Engineer: How does a nanobody grip helices that mix charged side chains with greasy ones, next to a partly acidic loop? That is the problem at this site on a bacterial limonene-1,2-epoxide hydrolase.

The target sequence: MNNTTRALKFIEHWNNRDIDGIMDAMTDDCFYHNIPMDPQRGKEEIRPSLEAFIQMASNIEWIVHNIAENSDGIVLTERTDRFEINGQWMDILVMGVMEFKDGLICNWRDYFDMKAYEAETAKVLG

The starting nanobody: EVQLVESGGGVVQPGGSLRLSCVASRIIYSTSLMAWYRQTPGNQRDWLATIISEDKIYYADSVKGRFTVSRDNAKNTVYLQMNSLRPEDTALYYCRDYITFYWGQGTLVTVSS

Computed backbone of the complex, before any changes:
Amino acid sequence: MNNTTRALKFIEHWNNRDIDGIMDAMTDDCFYHNIPMDPQRGKEEIRPSLEAFIQMASNIEWIVHNIAENSDGIVLTERTDRFEINGQWMDILVMGVMEFKDGLICNWRDYFDMKAYEAETAKVLG
Amino acid sequence: EVQLVESGGGVVQPGGSLRLSCVASRIIYSTSLMAWYRQTPGNQRDWLATIISEDKIYYADSVKGRFTVSRDNAKNTVYLQMNSLRPEDTALYYCRDYITFYWGQGTLVTVSS
């Protein structure tokens, strides 16, 4: 199984709101960095932050527009990450990077516009 | 926007207890995800605990059994009850809102022998 397939299955877990599937796809010491923010390290810290978004959202729709894997097995995705919160959709345009170790995500970085994120959160939460 | 204000820090003896408060100004987020971190000089902030809901709270192994998080939704306040304090618990303690990703300014806890 190539890492492209692993990344698409990881995104499917998000679309299914499957926190256990999401966490099982990561190494125990996984590095998770929403680039405009501080990074998080390890499943112990990461799980609550991801689970919180899943609990707030009534629906999740992560749309992959483009995906590529380089010769080192690193996967790049262009996505729109959608969360339905309080009856309204929050849409974030994301460029993501996933690095793998032994078939598990060991480094996950998402690049996005923080002001756009703030505007979207204000829309659905305010 | 959202403002987070920590309070309740101070100087305590080893073995002592202290209760920290984190007040959030944004009323519409009564169910906001809140977390506690601490930081010593020259180090990254260490995650301590996260409350997702009133009945779902995660703790770091380093503080499990000694620290307890609780929430008062009517006051938009999250508490950190710290028991059996040790000198290595000396740090600047922060709360964080995981929806907007803002930090508070921190409250200093000193555990001196």

Analyst: It needs polar partners and nonpolar packing side by side. Every structure and outcome here is computed, not measured. Numbering runs sequentially along each chain, without an antibody scheme.

Engineer: What happens on changing the binder's Leu33 to Ala, in CDR1?

Analyst: That is predicted to strengthen binding, and it becomes the current lead. Leucine packs against target Ala52, which alanine only grazes, while the binder's Trp47 gains contact with target Pro48. A smaller side chain may let neighbours settle closer.

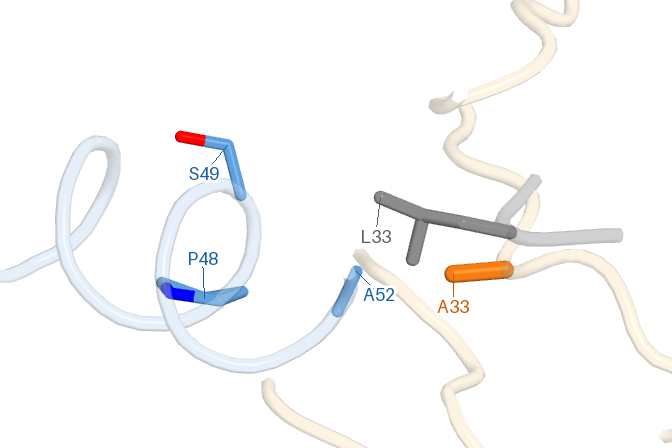
Leu33 to Ala near target Pro48, Ser49 and Ala52, with the old side chain gray, the new one orange and target residues blue. Only one of the repeated predictions is pictured each time, with dashes for its possible hydrogen bonds; the text counts only contacts that most of the models share.

Engineer: And Tyr58 to Glu with Tyr59 to Trp, in CDR2?

Analyst: This mutant ranks far worse, with no reliable placement on the target. Tyr58 lies against target Arg47, Pro48 and Glu51 and hydrogen-bonds to Glu51, whereas Tyr59 hardly reaches the target. Putting an acid beside Glu51 could be the trouble, but the changes are not separated.

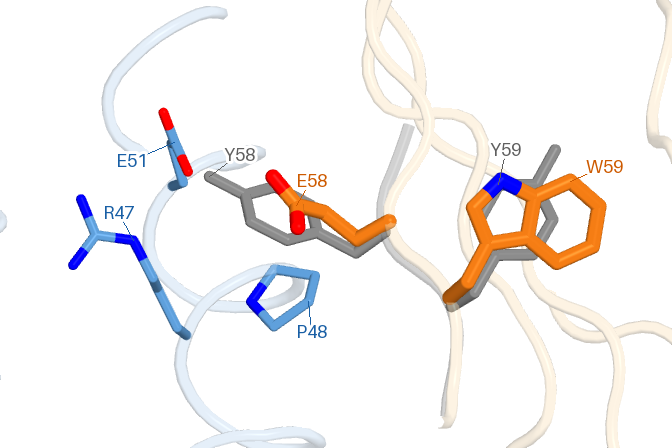
Tyr58 to Glu and Tyr59 to Trp, with target Arg47, Pro48 and Glu51.

Engineer: What about Tyr29 to Arg, in CDR1, with Tyr58 to Pro?

Analyst: It is predicted to bind much worse. Position 29 trades packing on target Leu125 for a hydrogen bond to target Asn86. Proline keeps only the contact with target Pro48, lacking both tyrosine's reach and its hydroxyl.

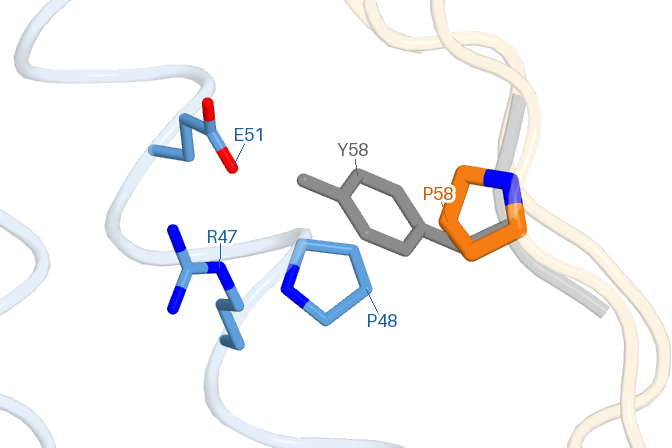
Tyr58 to Pro, with target Arg47, Pro48 and Glu51.

Engineer: Ser53 to Gln and Glu54 to Gly, in CDR2?

Analyst: The pair is superior by the score and joins Ala33 in the current lead. Serine scarcely meets target Gln55, but glutamine packs against it, with a hydrogen bond involving the backbone. Position 54 has no steady contact either way, though removing an acid or loosening the loop might contribute.

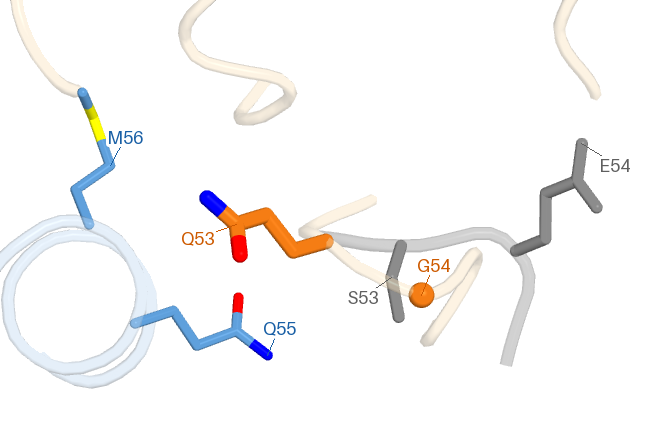
Ser53 to Gln and Glu54 to Gly, with target Gln55 and Met56.

Engineer: Suppose Gln53 to Arg comes with Tyr98 to Glu, in CDR3.

Analyst: Predicted binding is about unchanged, so the current lead stays. Arginine still engages target Gln55 and reaches Met56. Position 98 exchanges packing on target Pro48 and Ser49 for a hydrogen bond to Ser49, perhaps an even trade.

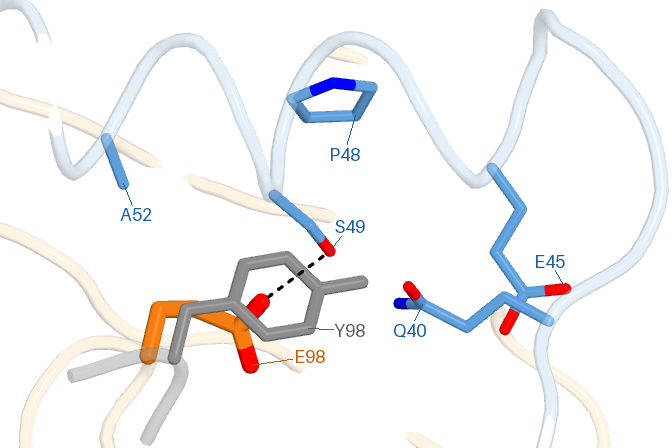
Tyr98 to Glu, with target Glu45, Pro48, Ser49 and Ala52.

Engineer: How about Thr50 to Phe, in CDR2?

Analyst: Expect a much weaker binder. Threonine rests on target Pro48, and the ring adds Ser49, but the binder's Tyr37, Gln53 and Tyr58 lose packing on target Glu45, Gln55 and Arg47, respectively. The extra bulk probably wedges the surfaces apart.

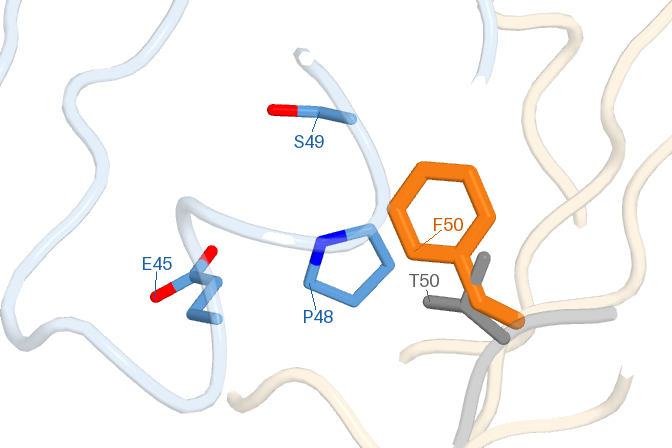
Thr50 to Phe, with target Glu45, Pro48 and Ser49.

Engineer: And Ile52 to Lys with Tyr59 to Lys, both in CDR2?

Analyst: They are predicted to weaken binding greatly. Lys52 forms a salt bridge with target Glu51 but gives up isoleucine's packing on Glu51 and Gln55, while position 59 remains peripheral. The new charge pair seems not to repay the lost fit.

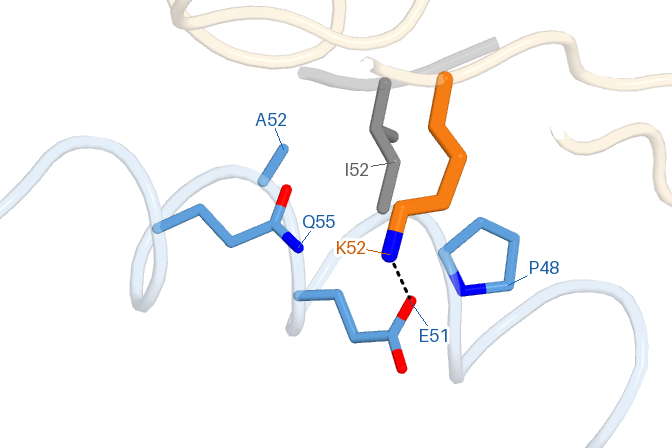
Ile52 to Lys, with target Pro48, Glu51, Ala52 and Gln55.

Engineer: What of Thr31 to Leu, in CDR1, with Ile99 to Asn, in CDR3?

Analyst: That ranks worse. Position 31 loses its contact with target Met56. Ile99 packs on target Ala52, Phe53 and Met56, with a backbone hydrogen bond to Tyr117, and asparagine keeps only Met56. A polar amide probably suits this greasy patch poorly, though either change could be responsible.

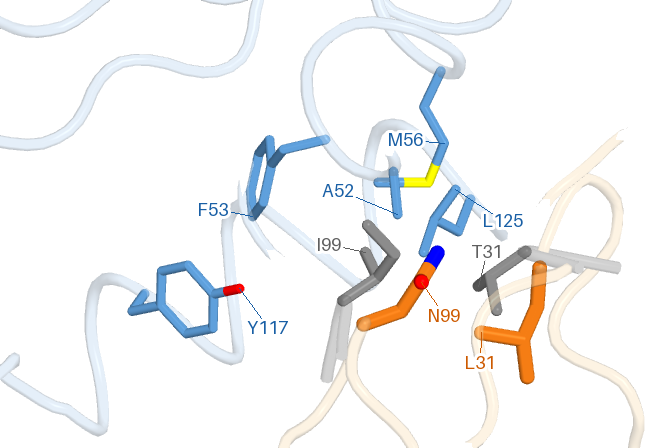
Ile99 to Asn and Thr31 to Leu, with target Ala52, Phe53, Met56 and Tyr117.

Engineer: Ser32 to Gly, in CDR1, with Tyr98 to Glu?

Analyst: The ranking is essentially level, and neither is kept. Serine has no steady contact, and glycine merely brushes target Met56. Glu98 again replaces ring packing with a hydrogen bond to target Ser49, suggesting that the ring is dispensable.

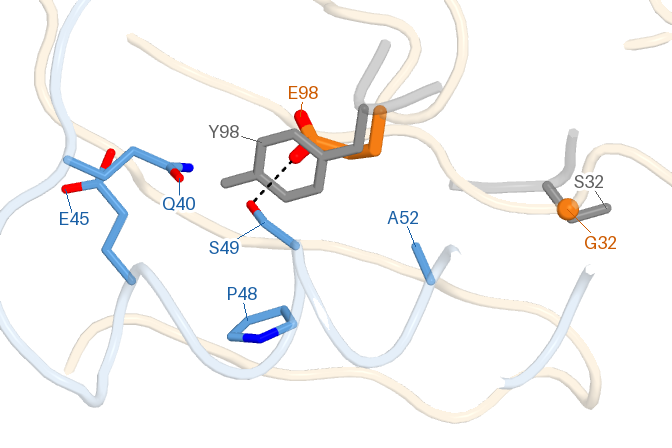
Tyr98 to Glu and Ser32 to Gly, with target Glu45, Pro48 and Ser49.

Engineer: What does Tyr58 to Trp do alone?

Analyst: It is predicted to bind worse. Tryptophan packs on target Pro48 and Glu51 but loses the packing on Arg47 and the hydrogen bonds tyrosine makes to Arg47 and Glu51 in the current lead. An aromatic ring alone appears insufficient.

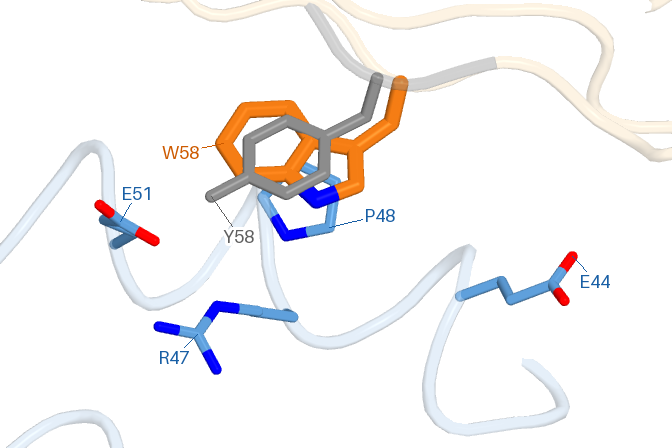
Tyr58 to Trp, with target Arg47, Pro48 and Glu51.

Engineer: And Tyr59 to Phe alone?

Analyst: Predicted binding hardly moves, and Tyr59 stays. Both rings only skim target Glu44, so this hydroxyl seems to matter little.

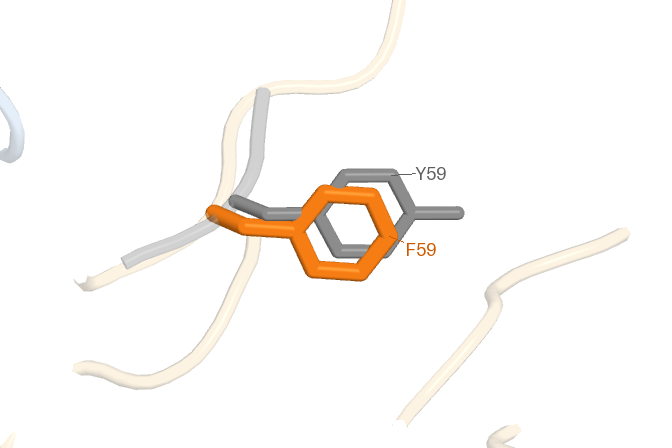
Tyr59 to Phe, with no target residue close enough to draw.

Engineer: How do Ala33 to Phe and Gln53 to Phe fare?

Analyst: The mutant is far inferior by the score. The ring at 33 packs on target Ala52, Gln55 and Met56, and position 53 keeps its contacts with Gln55. Those contacts don't explain the drop, although crowding at 33 would fit the earlier preference for alanine over leucine.

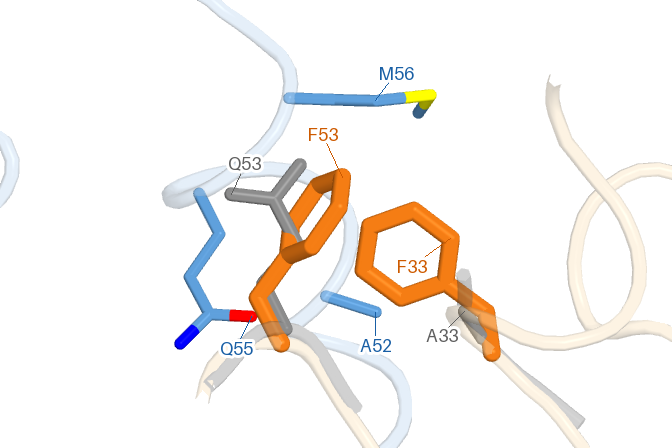
Gln53 to Phe and Ala33 to Phe, with target Ala52, Gln55 and Met56.

Engineer: Tyr58 to Leu with Ile99 to Met?

Analyst: This is expected to be a far weaker binder. Methionine leaves target Ala52 for Thr121 and Leu125 while keeping its other contacts. Leucine holds only target Pro48, so tyrosine's missing hydrogen bonds are a likely cost, especially as the binder's Tyr37 and Gln53 lose theirs too.

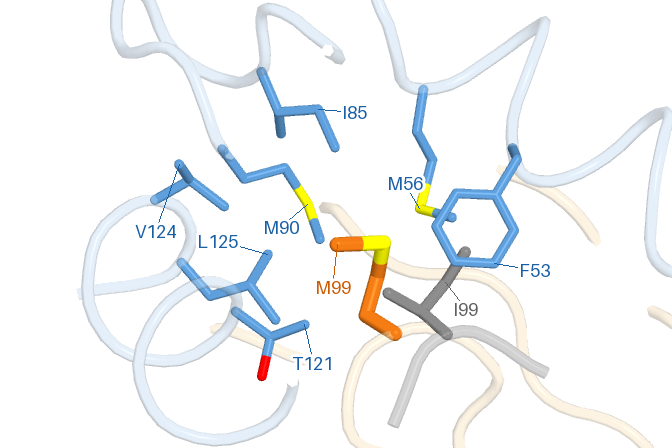
Ile99 to Met, with target Phe53, Met56, Thr121 and Leu125.

Engineer: What about Thr50 to Val with Tyr98 to Pro?

Analyst: A large loss of binding is predicted. Valine meets target Pro48 as threonine does, but the proline at 98 abandons target Pro48 and Ser49 and only grazes Phe53. Unlike glutamate, it offers Ser49 nothing and may distort CDR3, though threonine's lost hydroxyl could also count.

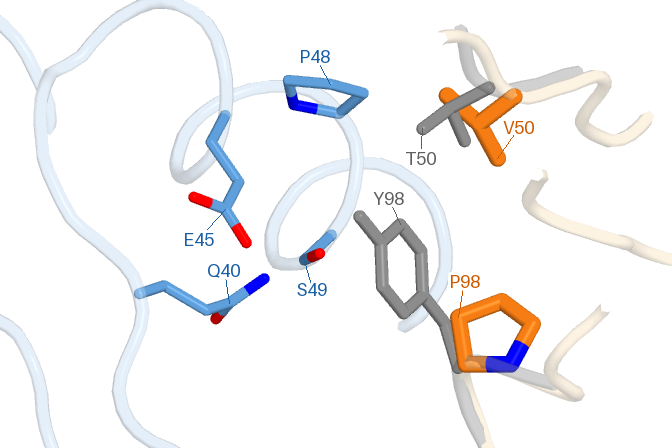
Tyr98 to Pro and Thr50 to Val, with target Glu45, Pro48 and Ser49.

Engineer: And Ser32 to Tyr with Phe101 to Gly, in CDR3?

Analyst: This mutant is predicted to bind better and becomes the current lead. Tyr32 adds packing on target Met56 and Leu125, a natural nonpolar match. Glycine gives up most of the ring's contact with target Met37, Phe53 and Tyr117, while the binder's Arg96 takes over from its Arg45 at target Asp38, hydrogen-bonding to the backbone. Either change could supply the gain.

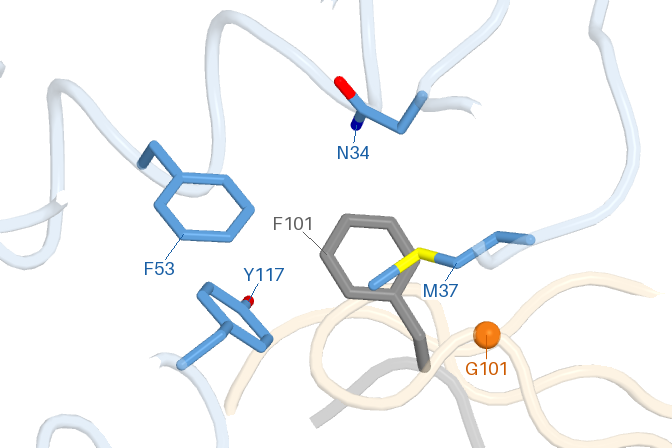
Phe101 to Gly, with target Met37, Phe53 and Tyr117.

Engineer: Tyr32 to Trp with Tyr58 to Ile?

Analyst: It is inferior by the score. Tryptophan loses the hold on target Met56 and Leu125, perhaps because it is too large. Isoleucine keeps target Pro48 but loses Arg47 and the hydrogen bond to Glu51.

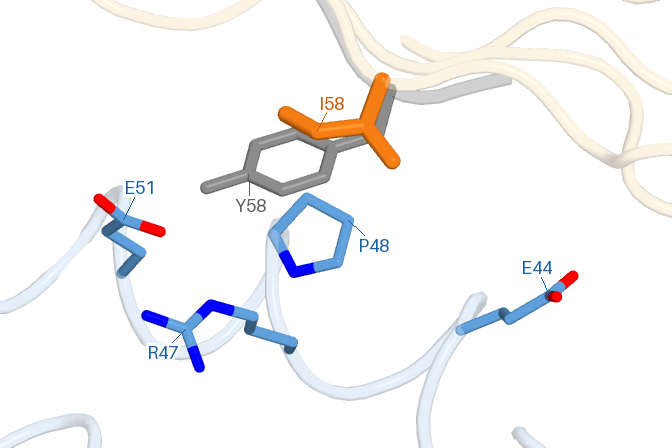
Tyr58 to Ile, with target Arg47, Pro48 and Glu51.

Engineer: How about Ile52 to Val with Gly101 to Leu?

Analyst: That ranks much worse. The shorter valine retains target Pro48 and Gln55 but drops Glu51 and Ala52. Leucine packs on target Met37, Met114 and Tyr117, yet the binder's Arg96 yields target Asp38 back to Arg45. As with phenylalanine, bulk at 101 may keep Arg96 away.

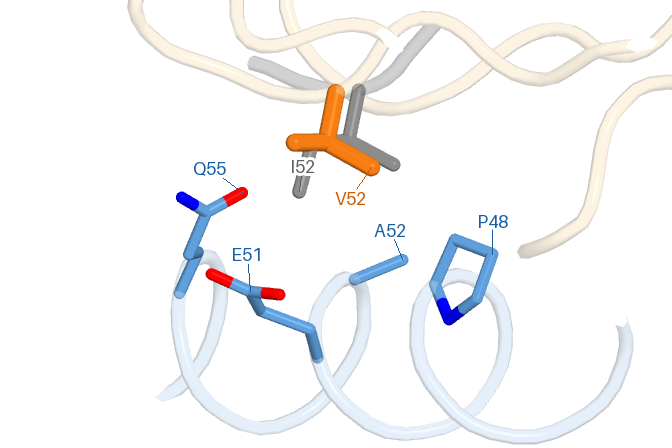
Ile52 to Val, with target Pro48, Glu51, Ala52 and Gln55.

Engineer: And Tyr102 to Asn, in CDR3?

Analyst: Predicted binding is much the same, so Tyr102 remains. Its hydrogen bond to target Glu118 disappears, while the binder's framework Gln44 gains one to target Arg41, possibly compensating.

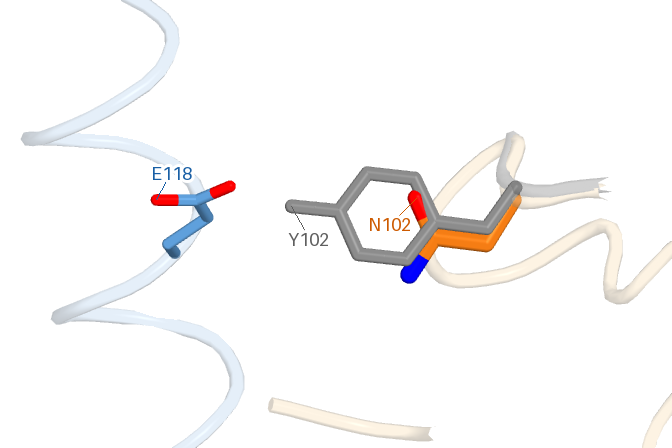
Tyr102 to Asn, with target Glu118.

Engineer: Which design comes out best overall?

Analyst: The one carrying Ser32 to Tyr, Leu33 to Ala, Ser53 to Gln, Glu54 to Gly and Phe101 to Gly. It ranks far better than the start, with a confidently predicted interface.

Its sequence: EVQLVESGGGVVQPGGSLRLSCVASRIIYSTYAMAWYRQTPGNQRDWLATIIQGDKIYYADSVKGRFTVSRDNAKNTVYLQMNSLRPEDTALYYCRDYITGYWGQGTLVTVSS

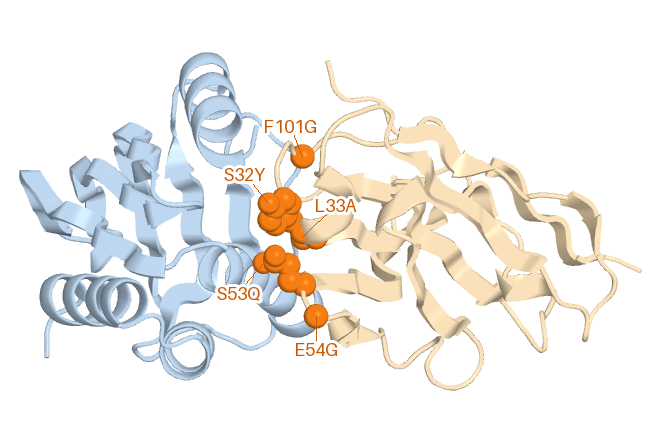
The final complex, with the target pale blue, the binder pale orange and side chains that differ from the start as orange spheres.

Engineer: So what does this target want from a binder?

Analyst: The predictions favor Tyr58 across target Arg47 and Pro48, hydrogen-bonded to Glu51, with compact Thr50 and nonpolar Ile52 packed alongside. The binder's Gln53 meets target Gln55, and its Lys56 pairs with target Glu51. The greasy patch of target Phe53, Met56 and Leu125 suits the binder's Tyr29, Tyr32 and Ile99. Hydrogen bonds run from the binder's Tyr37 to target Glu45, and from its Arg96 and Trp103 to target Asp38.

They also favor small residues at binder positions 33 and 101, although the evidence at 101 comes only from paired changes. They argue against replacing Tyr58, adding bulk at 50 and, less certainly, placing proline at 98 or trading nonpolar packing at 52 or 99 for a polar group. Extra contacts at one position seem to help only if the rest of the interface keeps its fit.